The site on this HIRAN domain-containing protein from Methanobrevibacter posed a mixed chemical problem. Its main loop was crowded with acidic side chains, which are costly to strip of water, yet among them sat a tyrosine and a leucine that offered nonpolar surface for a nanobody to cover. All structures here were computer models, and all binding outcomes were predicted from them, not measured.

Target sequence: MDDKELYTTIVGLKNYEGNKVFKIGSIVRLVKEPDNDYDLEAIACENKYIGKTGYIANSANTVTKGTMSAGRIYDKIGDVSYCEVKFVSKDSVIAKVLSDDKIEELKKENVEDTFFNPQLD

Starting nanobody: EVKLVESGGGLVQPGGSLRLSCAASGFSISRHGMGWYRQTPGKQRDLVADIIIRGKTNYGDSVKGRFTISRDNTKNTVYLQMNSLKPEDTAVYYCAAFGPRRDDVAYWGQGTQVTVSS

In silico complex, binder last:
């Protein structure tokens, strides 16, 4: 995967609501957890209505080939960022990290209920 | 390549002590919570002890007061001091580095056998 498009793997779904809360095309909020007791590179995944739904994968055993680990994207995103769901499987989700330009575009569209997820309704 | 290599296992009499070490390479343990699990044949790995990044420790009920987990970030090594050992402590002991959650293990060691027997 080249530097122009950043893909990542969302995991840990079984500890929350499972894969049913992820829809292709929907927007997931990414929030760094610098105070995480277990992983200093932790990036949580959030849904506007449900809250935390998973984490960005950060180990060789959980990162899907062709996607970037949390440690590799940590310095490429701000403390809060967003990704778009591209593929959903039983135990993991593949998502594309949104550029700053795309995030600003989504904010200007004034989609109040989405975290920039227009398909939630 | 990430590796966790346990050592210090062996045969010990009931009431004895052992100190396990877990040497990490390929990553810095300072960035992870670390833990020790144990497994007997036919059973799942059970969490024995863990130490979070900022140093707070947690123990399983059956080992509390007898086992002590510690870490030396400068040596990239985690330890498990095991005192007052019982036959029930016999197991393969695994070092683990955590991901973002306590129930999420990013890396496992290969294990070291501890046998407590008369």
């Amino acid at each position: 995967m080249d530097d122009k498009e950043l893909y990542t793997t969302i995991v840990g779904l079984k500890n929350y609501e499972g894969n049913k809360v992820f829809k292709i095309g929907s927007i997931v909020r990414l929030v760094k957890e610098p105070d995480n007791d277990y992983d200093l590179e932790a990036i949580a995944c959030e849904n506007k209505y449900i809250g935390k739904t998973g984490y960005i994968a950060n180990s060789a055993n959980t990162v899907t080939k062709g996607t970037m680990s949390a440690g590799r994207i940590y310095d490429k995103i701000g403390d809060v960022s967003y990704c778009e769901v591209k593929f959903v499987s039983k135990d993991s989700v593949i998502a594309k990290v949104l550029s700053d330009d795309k995030i600003e575009e989504l904010k200007k569209e004034n989609v109040e209920d989405t975290f920039f997820n227009p398909q939630l309704d | 390549e990430v590796k966790l290599v346990e050592s210090g296992g062996g045969l010990v009499q009931p009431g004895g002590s052992l100190r396990l070490s877990c040497a990490a390479s390929g990553f810095s343990i300072s960035r992870h919570g670390m833990g020790w699990y144990r497994q007997t044949p036919g059973k799942q790995r059970d969490l024995v002890a863990d130490i979070i990044i900022r140093g707070k420790t947690n123990y399983g009920d059956s080992v509390k007061g007898r086992f002590t987990i510690s870490r030396d970030n400068t040596k990239n090594t985690v330890y498990l001091q095991m005192n007052s050992l019982k036959p029930e402590d016999t197991a393969v002991y695994y070092c683990a580095a955590f991901g973002p959650r306590r129930d999420d293990v990013a890396y496992w060691g290969q294990g070291t056998q501890v046998t407590v027997s008369s």

Residues are numbered sequentially along each chain, not by an antibody scheme, and all mutations were in the binder.

The first mutant, P100->K/R102->L, was expected to be a far weaker binder than the starting design. In CDR3, P100 had rested against target D39, A42 and Y55, with a backbone hydrogen bond to target N36, while R102 had lain on target Y38. The mutant could not be placed reliably, so neither mutation could be singled out.

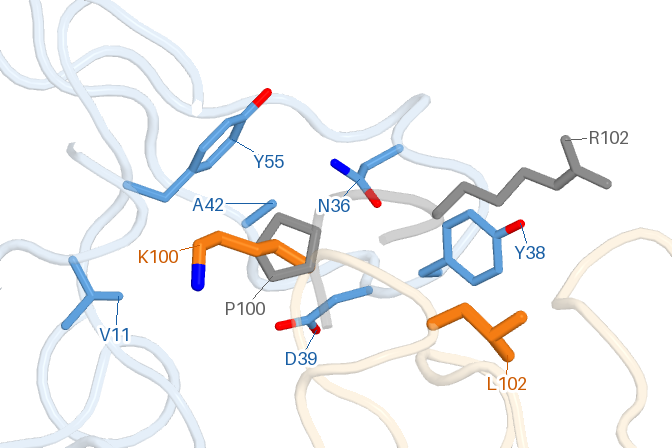
P100->K/R102->L near target N36, Y38, D39, A42 and Y55, with old side chains in gray, new ones in orange and target residues in blue. These views use one predicted model apiece and draw its polar contacts as dashes; the text counts only contacts that most of the models share.

R31->L, in CDR1, gave what was expected to be a stronger binder than the start, and it became the best design so far. Leucine gave up the salt bridge to target E41 but still packed against that residue, kept the backbone hydrogen bond with target L40, and added packing against L40. Nonpolar contact was apparently worth more here than the ion pair.

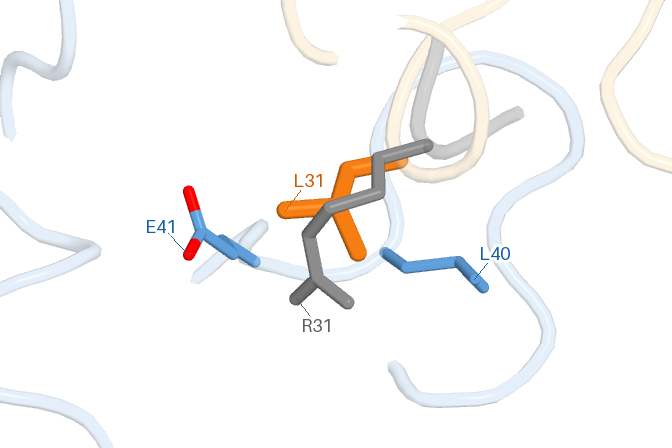
R31->L beside target L40 and E41.

With I52->L/G99->E/R101->W added to the L31 design, a much weaker binder was expected. I52 in CDR2 had contacted target D37 and Y38. In CDR3, G99 had grazed target Y38 and D39, and R101 had leaned on target N15 and Y55 while hydrogen-bonding to Y16. No dependable model showed what replaced these contacts.

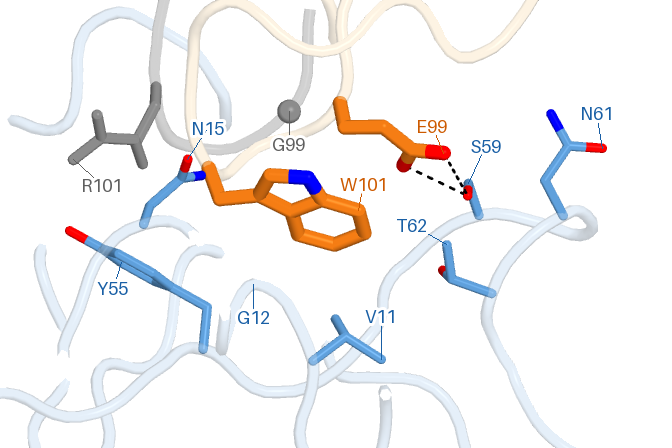
G99->E and R101->W among target V11, G12, N15, Y55, S59 and T62.

The mutant I53->H/R101->F was also expected to bind far more weakly than the best design so far. I53 in CDR2 had nestled along target D37, Y38, D39 and L40, pairing its backbone with that of D37. A polar ring may have suited that niche poorly, and phenylalanine could not supply R101's hydrogen bond to target Y16, but the binding mode was too uncertain to confirm either idea.

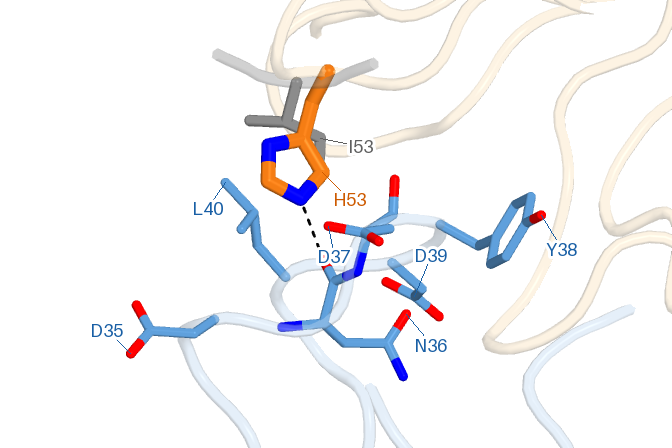
I53->H against the target loop from D35 to L40.

F98->G/P100->S/Y107->F, all in CDR3, was expected to be a much weaker binder. It removed the ring that had covered target Y38, replaced the rigid proline next to target A42 and Y55, and took the hydroxyl from Y107, which had hydrogen-bonded to the backbone of target N58 and touched S59. Lost contacts and a looser loop were both plausible causes, though no trustworthy complex emerged.

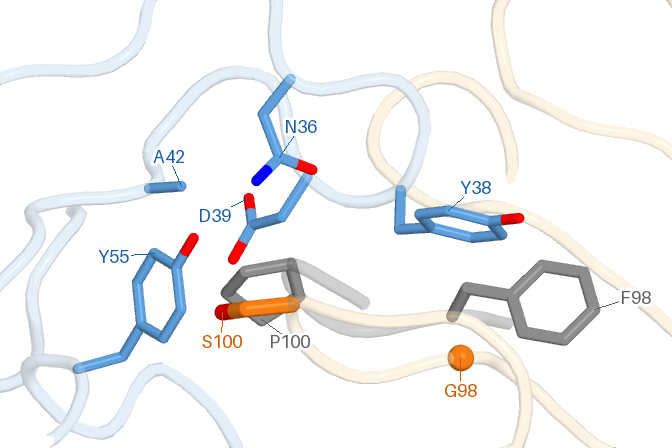
F98->G and P100->S with target N36, Y38, D39, A42 and Y55.

G99->E alone was expected to make a far weaker binder. Where glycine had only skimmed the target, glutamate formed hydrogen bonds to target S59 and T62, and binder D104 gained one to target N15. However, the new carboxylate sat close to target D39. Repulsion between like charges, perhaps with the loss of glycine's backbone freedom, probably outweighed the added bonds.

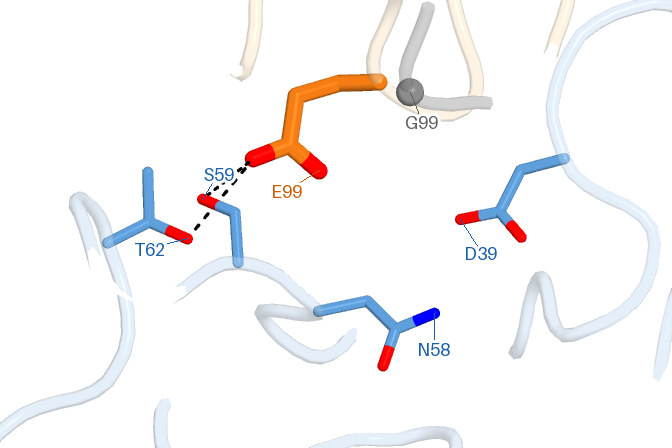
G99->E near target D39, N58, S59 and T62.

For G99->E/R101->W, the expectation was again a much weaker binder than the best design so far. The pair added an acid at the position next to target D39 and removed the arginine that had bonded to target Y16. Its new contacts could not be established, but G99->E had already caused a large predicted loss by itself.

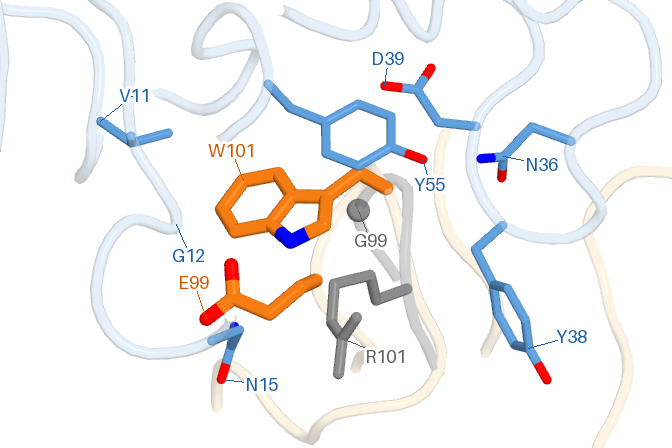
G99->E/R101->W with target N15, Y38, D39 and Y55.

R102->Y/Y107->I was expected to weaken binding greatly. Tyrosine at 102 lay against target Y38, as arginine had. Isoleucine at 107 lost the hydrogen bond to the backbone of target N58 and only brushed S59 and N61. The visible loss was therefore at 107, although the mutations were not tested separately.

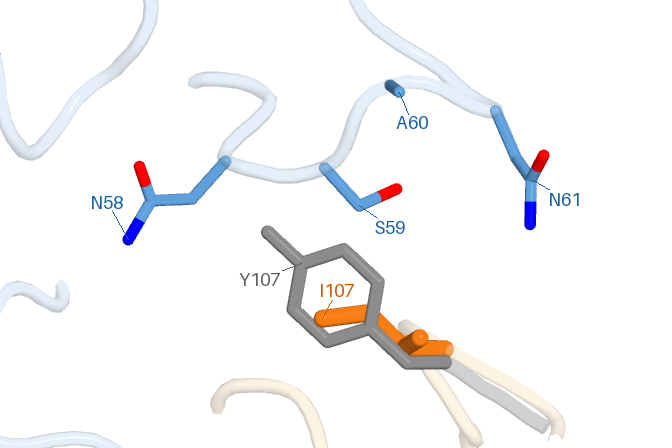
Y107->I beside target N58, S59, A60 and N61.

The mutant R54->Y/P100->V was expected to be a far weaker binder. R54 in CDR2 had formed a salt bridge with target D35, which a neutral tyrosine could not reproduce, and valine lacked the proline ring that had fitted against target D39, A42 and Y55. Either loss may have mattered, since the modelling settled on no convincing arrangement.

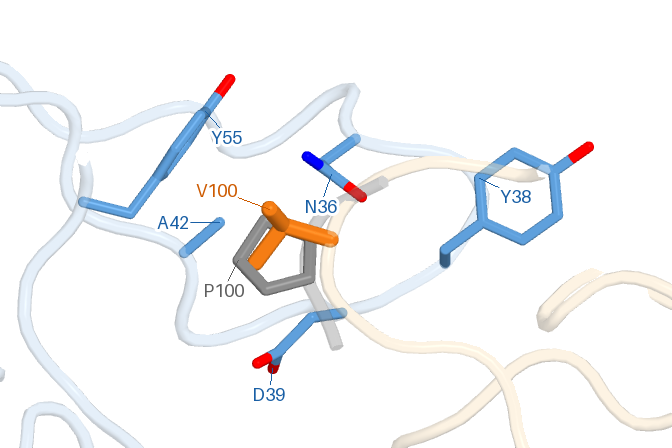
P100->V among target N36, Y38, D39, A42 and Y55.

H32->K/I52->L/A106->T was expected to be a stronger binder, and these mutations joined L31 in the best design so far. In CDR1, H32 had hardly reached the target, whereas K32 formed a salt bridge with target D39. L52 kept the packing against target D37 and Y38, and T106 in CDR3, like alanine, made only glancing contact near target S59. Binder I53 and R54 gained backbone hydrogen bonds to target D37, and R54 bonded to the backbone of target P34, while P100 lost its packing against target D39. Pairing a positive charge with D39 was an appealing explanation, but the gain belonged to the combination.

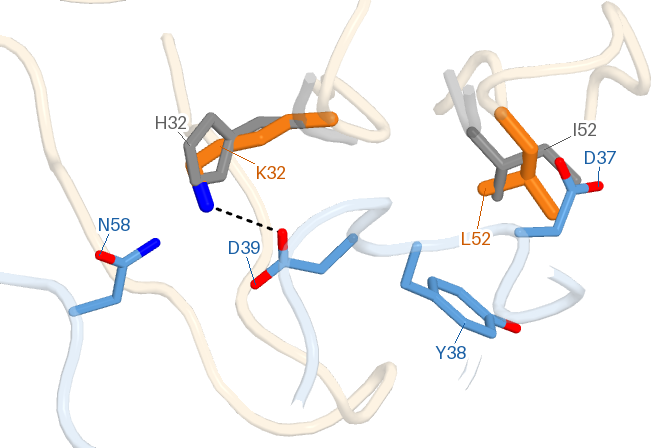
H32->K and I52->L with target D37, Y38, D39 and N58.

On this new background, R101->W was expected to give a weaker binder. Tryptophan kept contact with target Y55 and reached V11 and G12, but abandoned N15 and Y16, including the hydrogen bond to Y16. Elsewhere, binder Y107 let go of target N58 and S59, and L31 of target E41, although T106 picked up a bond to the N58 backbone. The bulky ring seemed to shift the interface without repaying what arginine had provided.

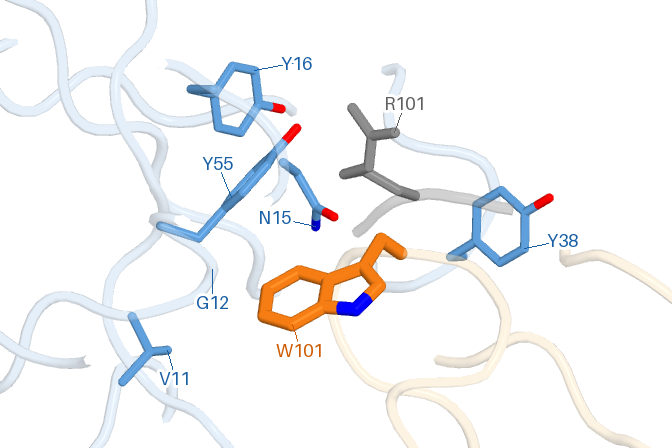
R101->W among target V11, G12, N15, Y16 and Y55.

With I53->F, a much weaker binder than the best design so far was expected. Phenylalanine retained the backbone pairing with target D37 and the packing against D37 and L40, but lost Y38, D39 and a further hydrogen bond to D37. Binder R54 also lost contacts with target D37, and a new salt bridge to it from binder K56 did not compensate. The niche appeared to fit a branched aliphatic side chain better than a ring, consistent with the earlier mutant carrying histidine there.

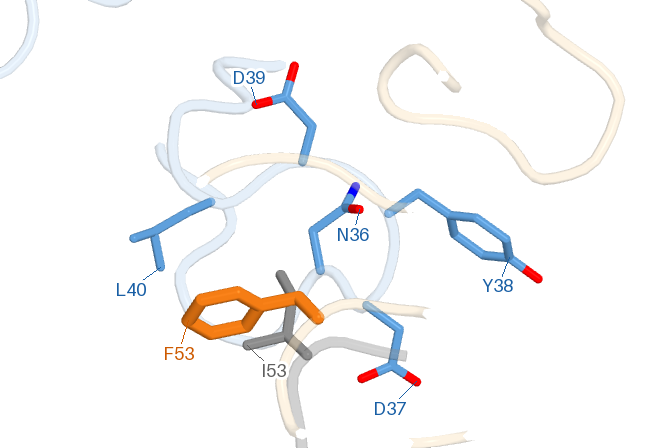
I53->F against target N36, D37, Y38, D39 and L40.

L31->R/K32->H restored the starting CDR1 and was expected to be a weaker binder. R31 regained its salt bridge with target E41 and this time also packed against L40, but H32 could not keep lysine's salt bridge with target D39, and binder Y107 lost its bond to target N58. Because L52 and T106 were still present, this supported the value of L31 and K32 as a pair.

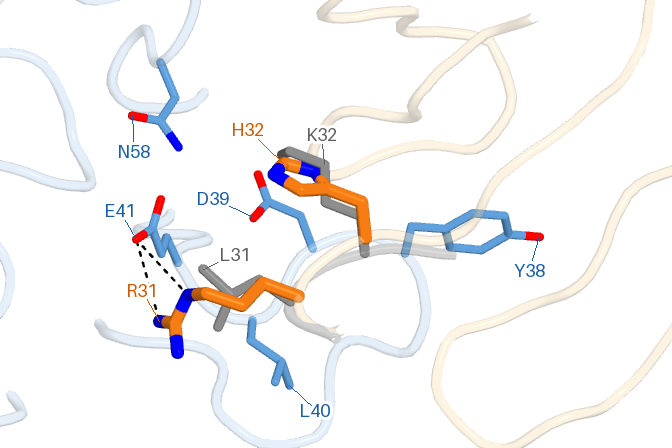
L31->R/K32->H near target Y38, D39, L40 and E41.

The CDR3 mutant F98->L/R101->W/R102->P was expected to bind far more weakly than the best design so far. L98 and P102 both stayed against target Y38, while W101 touched target V11, G12, N15 and Y55 but lost Y16. Binder K32 gained a salt bridge to target E41, but L31 lost its packing there, and binder R54 and Y107 lost hydrogen bonds to the target backbone. Several of these shifts echoed R101->W alone.

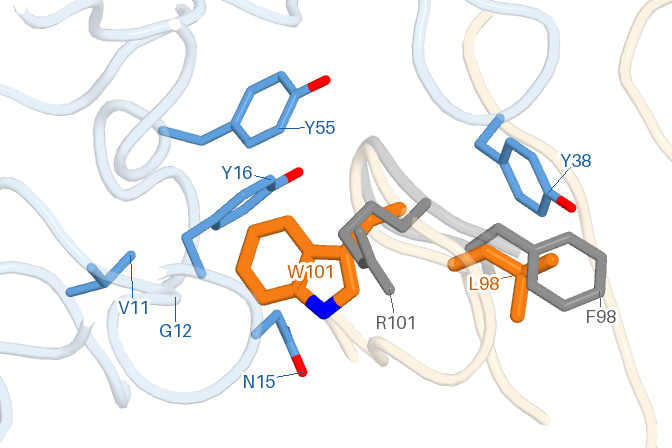
F98->L and R101->W with target V11, G12, N15, Y16, Y38 and Y55.

From G99->E/R102->P/D103->G, a much weaker binder was expected too. E99 hydrogen-bonded to target S59, P102 kept the contact with target Y38, and G103 just reached Y38 where aspartate had made no lasting contact. Despite some new bonds elsewhere, binder I53 and R54 lost backbone hydrogen bonds to target D37. Glutamate at 99 was the likeliest cause, given its effect alone.

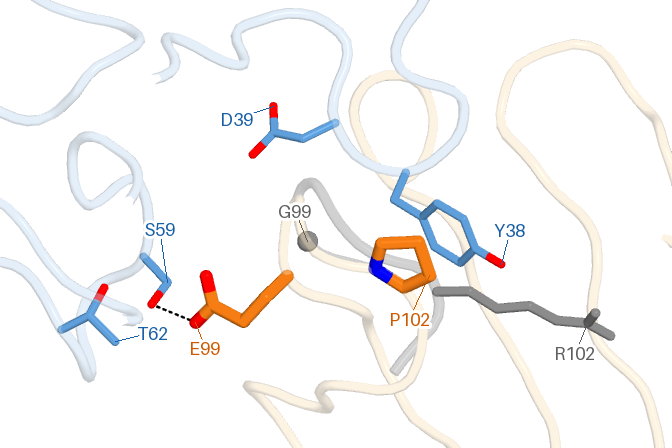
G99->E and R102->P beside target Y38, D39, S59 and T62.

G99->E/R102->P, with D103 left in place, was likewise expected to be a far weaker binder. G99 and R102 had both bordered target Y38, but their replacements could not be located with confidence. The result matched every other mutant that carried E99.

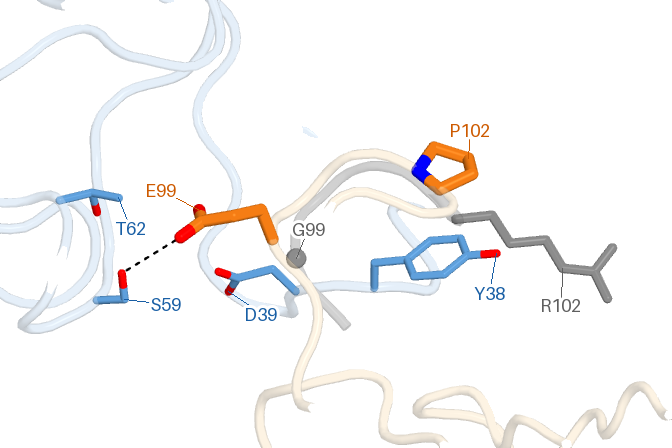
G99->E/R102->P with target Y38, D39, S59 and T62.

F98->L/R102->P was expected to be a stronger binder than the best design so far, and both mutations were kept. The new side chains packed against target Y38, as the old ones had. Binder K32 added a salt bridge with target E41, while Y107 lost its packing against target S59. Proline may have stiffened CDR3, but the contacts did not fully explain the gain. This mutant differed from F98->L/R101->W/R102->P only in retaining R101, which showed how one unfavorable mutation could hide a useful pair.

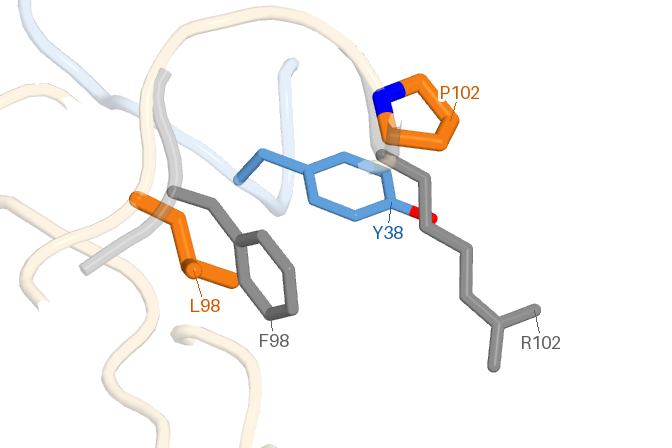
F98->L/R102->P around target Y38.

The best design overall carried R31->L/H32->K/I52->L/F98->L/R102->P/A106->T. Its interface was modelled with confidence, and it was expected to be a far stronger binder than the start.

Final nanobody: EVKLVESGGGLVQPGGSLRLSCAASGFSISLKGMGWYRQTPGKQRDLVADILIRGKTNYGDSVKGRFTISRDNTKNTVYLQMNSLKPEDTAVYYCAALGPRPDDVTYWGQGTQVTVSS

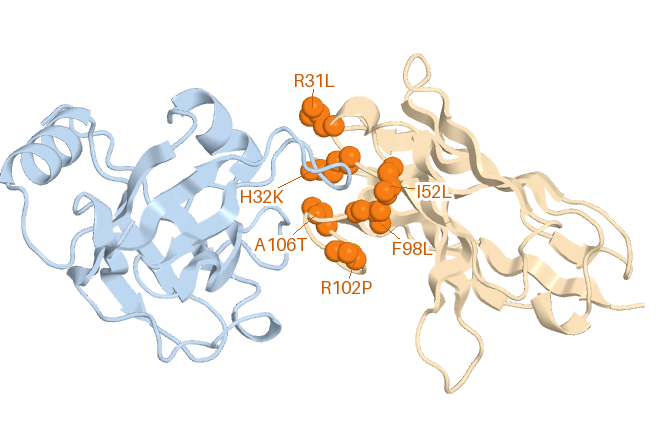
The whole final complex, with the target in pale blue, the binder in pale orange and side chains that differ from the start as orange spheres.

Taken together, the predictions favored a binder that held the target's acidic loop by its backbone, its charges and its nonpolar surface at once. Binder L31, G33 and I53 paired their backbones with target L40, Y38 and D37, respectively. Positive side chains met the acids, K32 at target D39 and E41 and R54 at target D35 and D37. Aliphatic side chains covered the rest, with L31 on target L40, I53 along the loop, and L52, L98 and P102 around target Y38. In CDR3, the favored design kept proline at 100 against target A42 and Y55, and arginine at 101 against target N15, Y16 and Y55.

The predictions disfavored glutamate in place of glycine at 99, next to target D39, and aromatic rings at 53 or 101. Mutants that replaced R54, P100 or Y107 also fared poorly, though always alongside other mutations. New hydrogen bonds or salt bridges were not enough for a predicted gain when they came with a like-charge clash or poorer packing.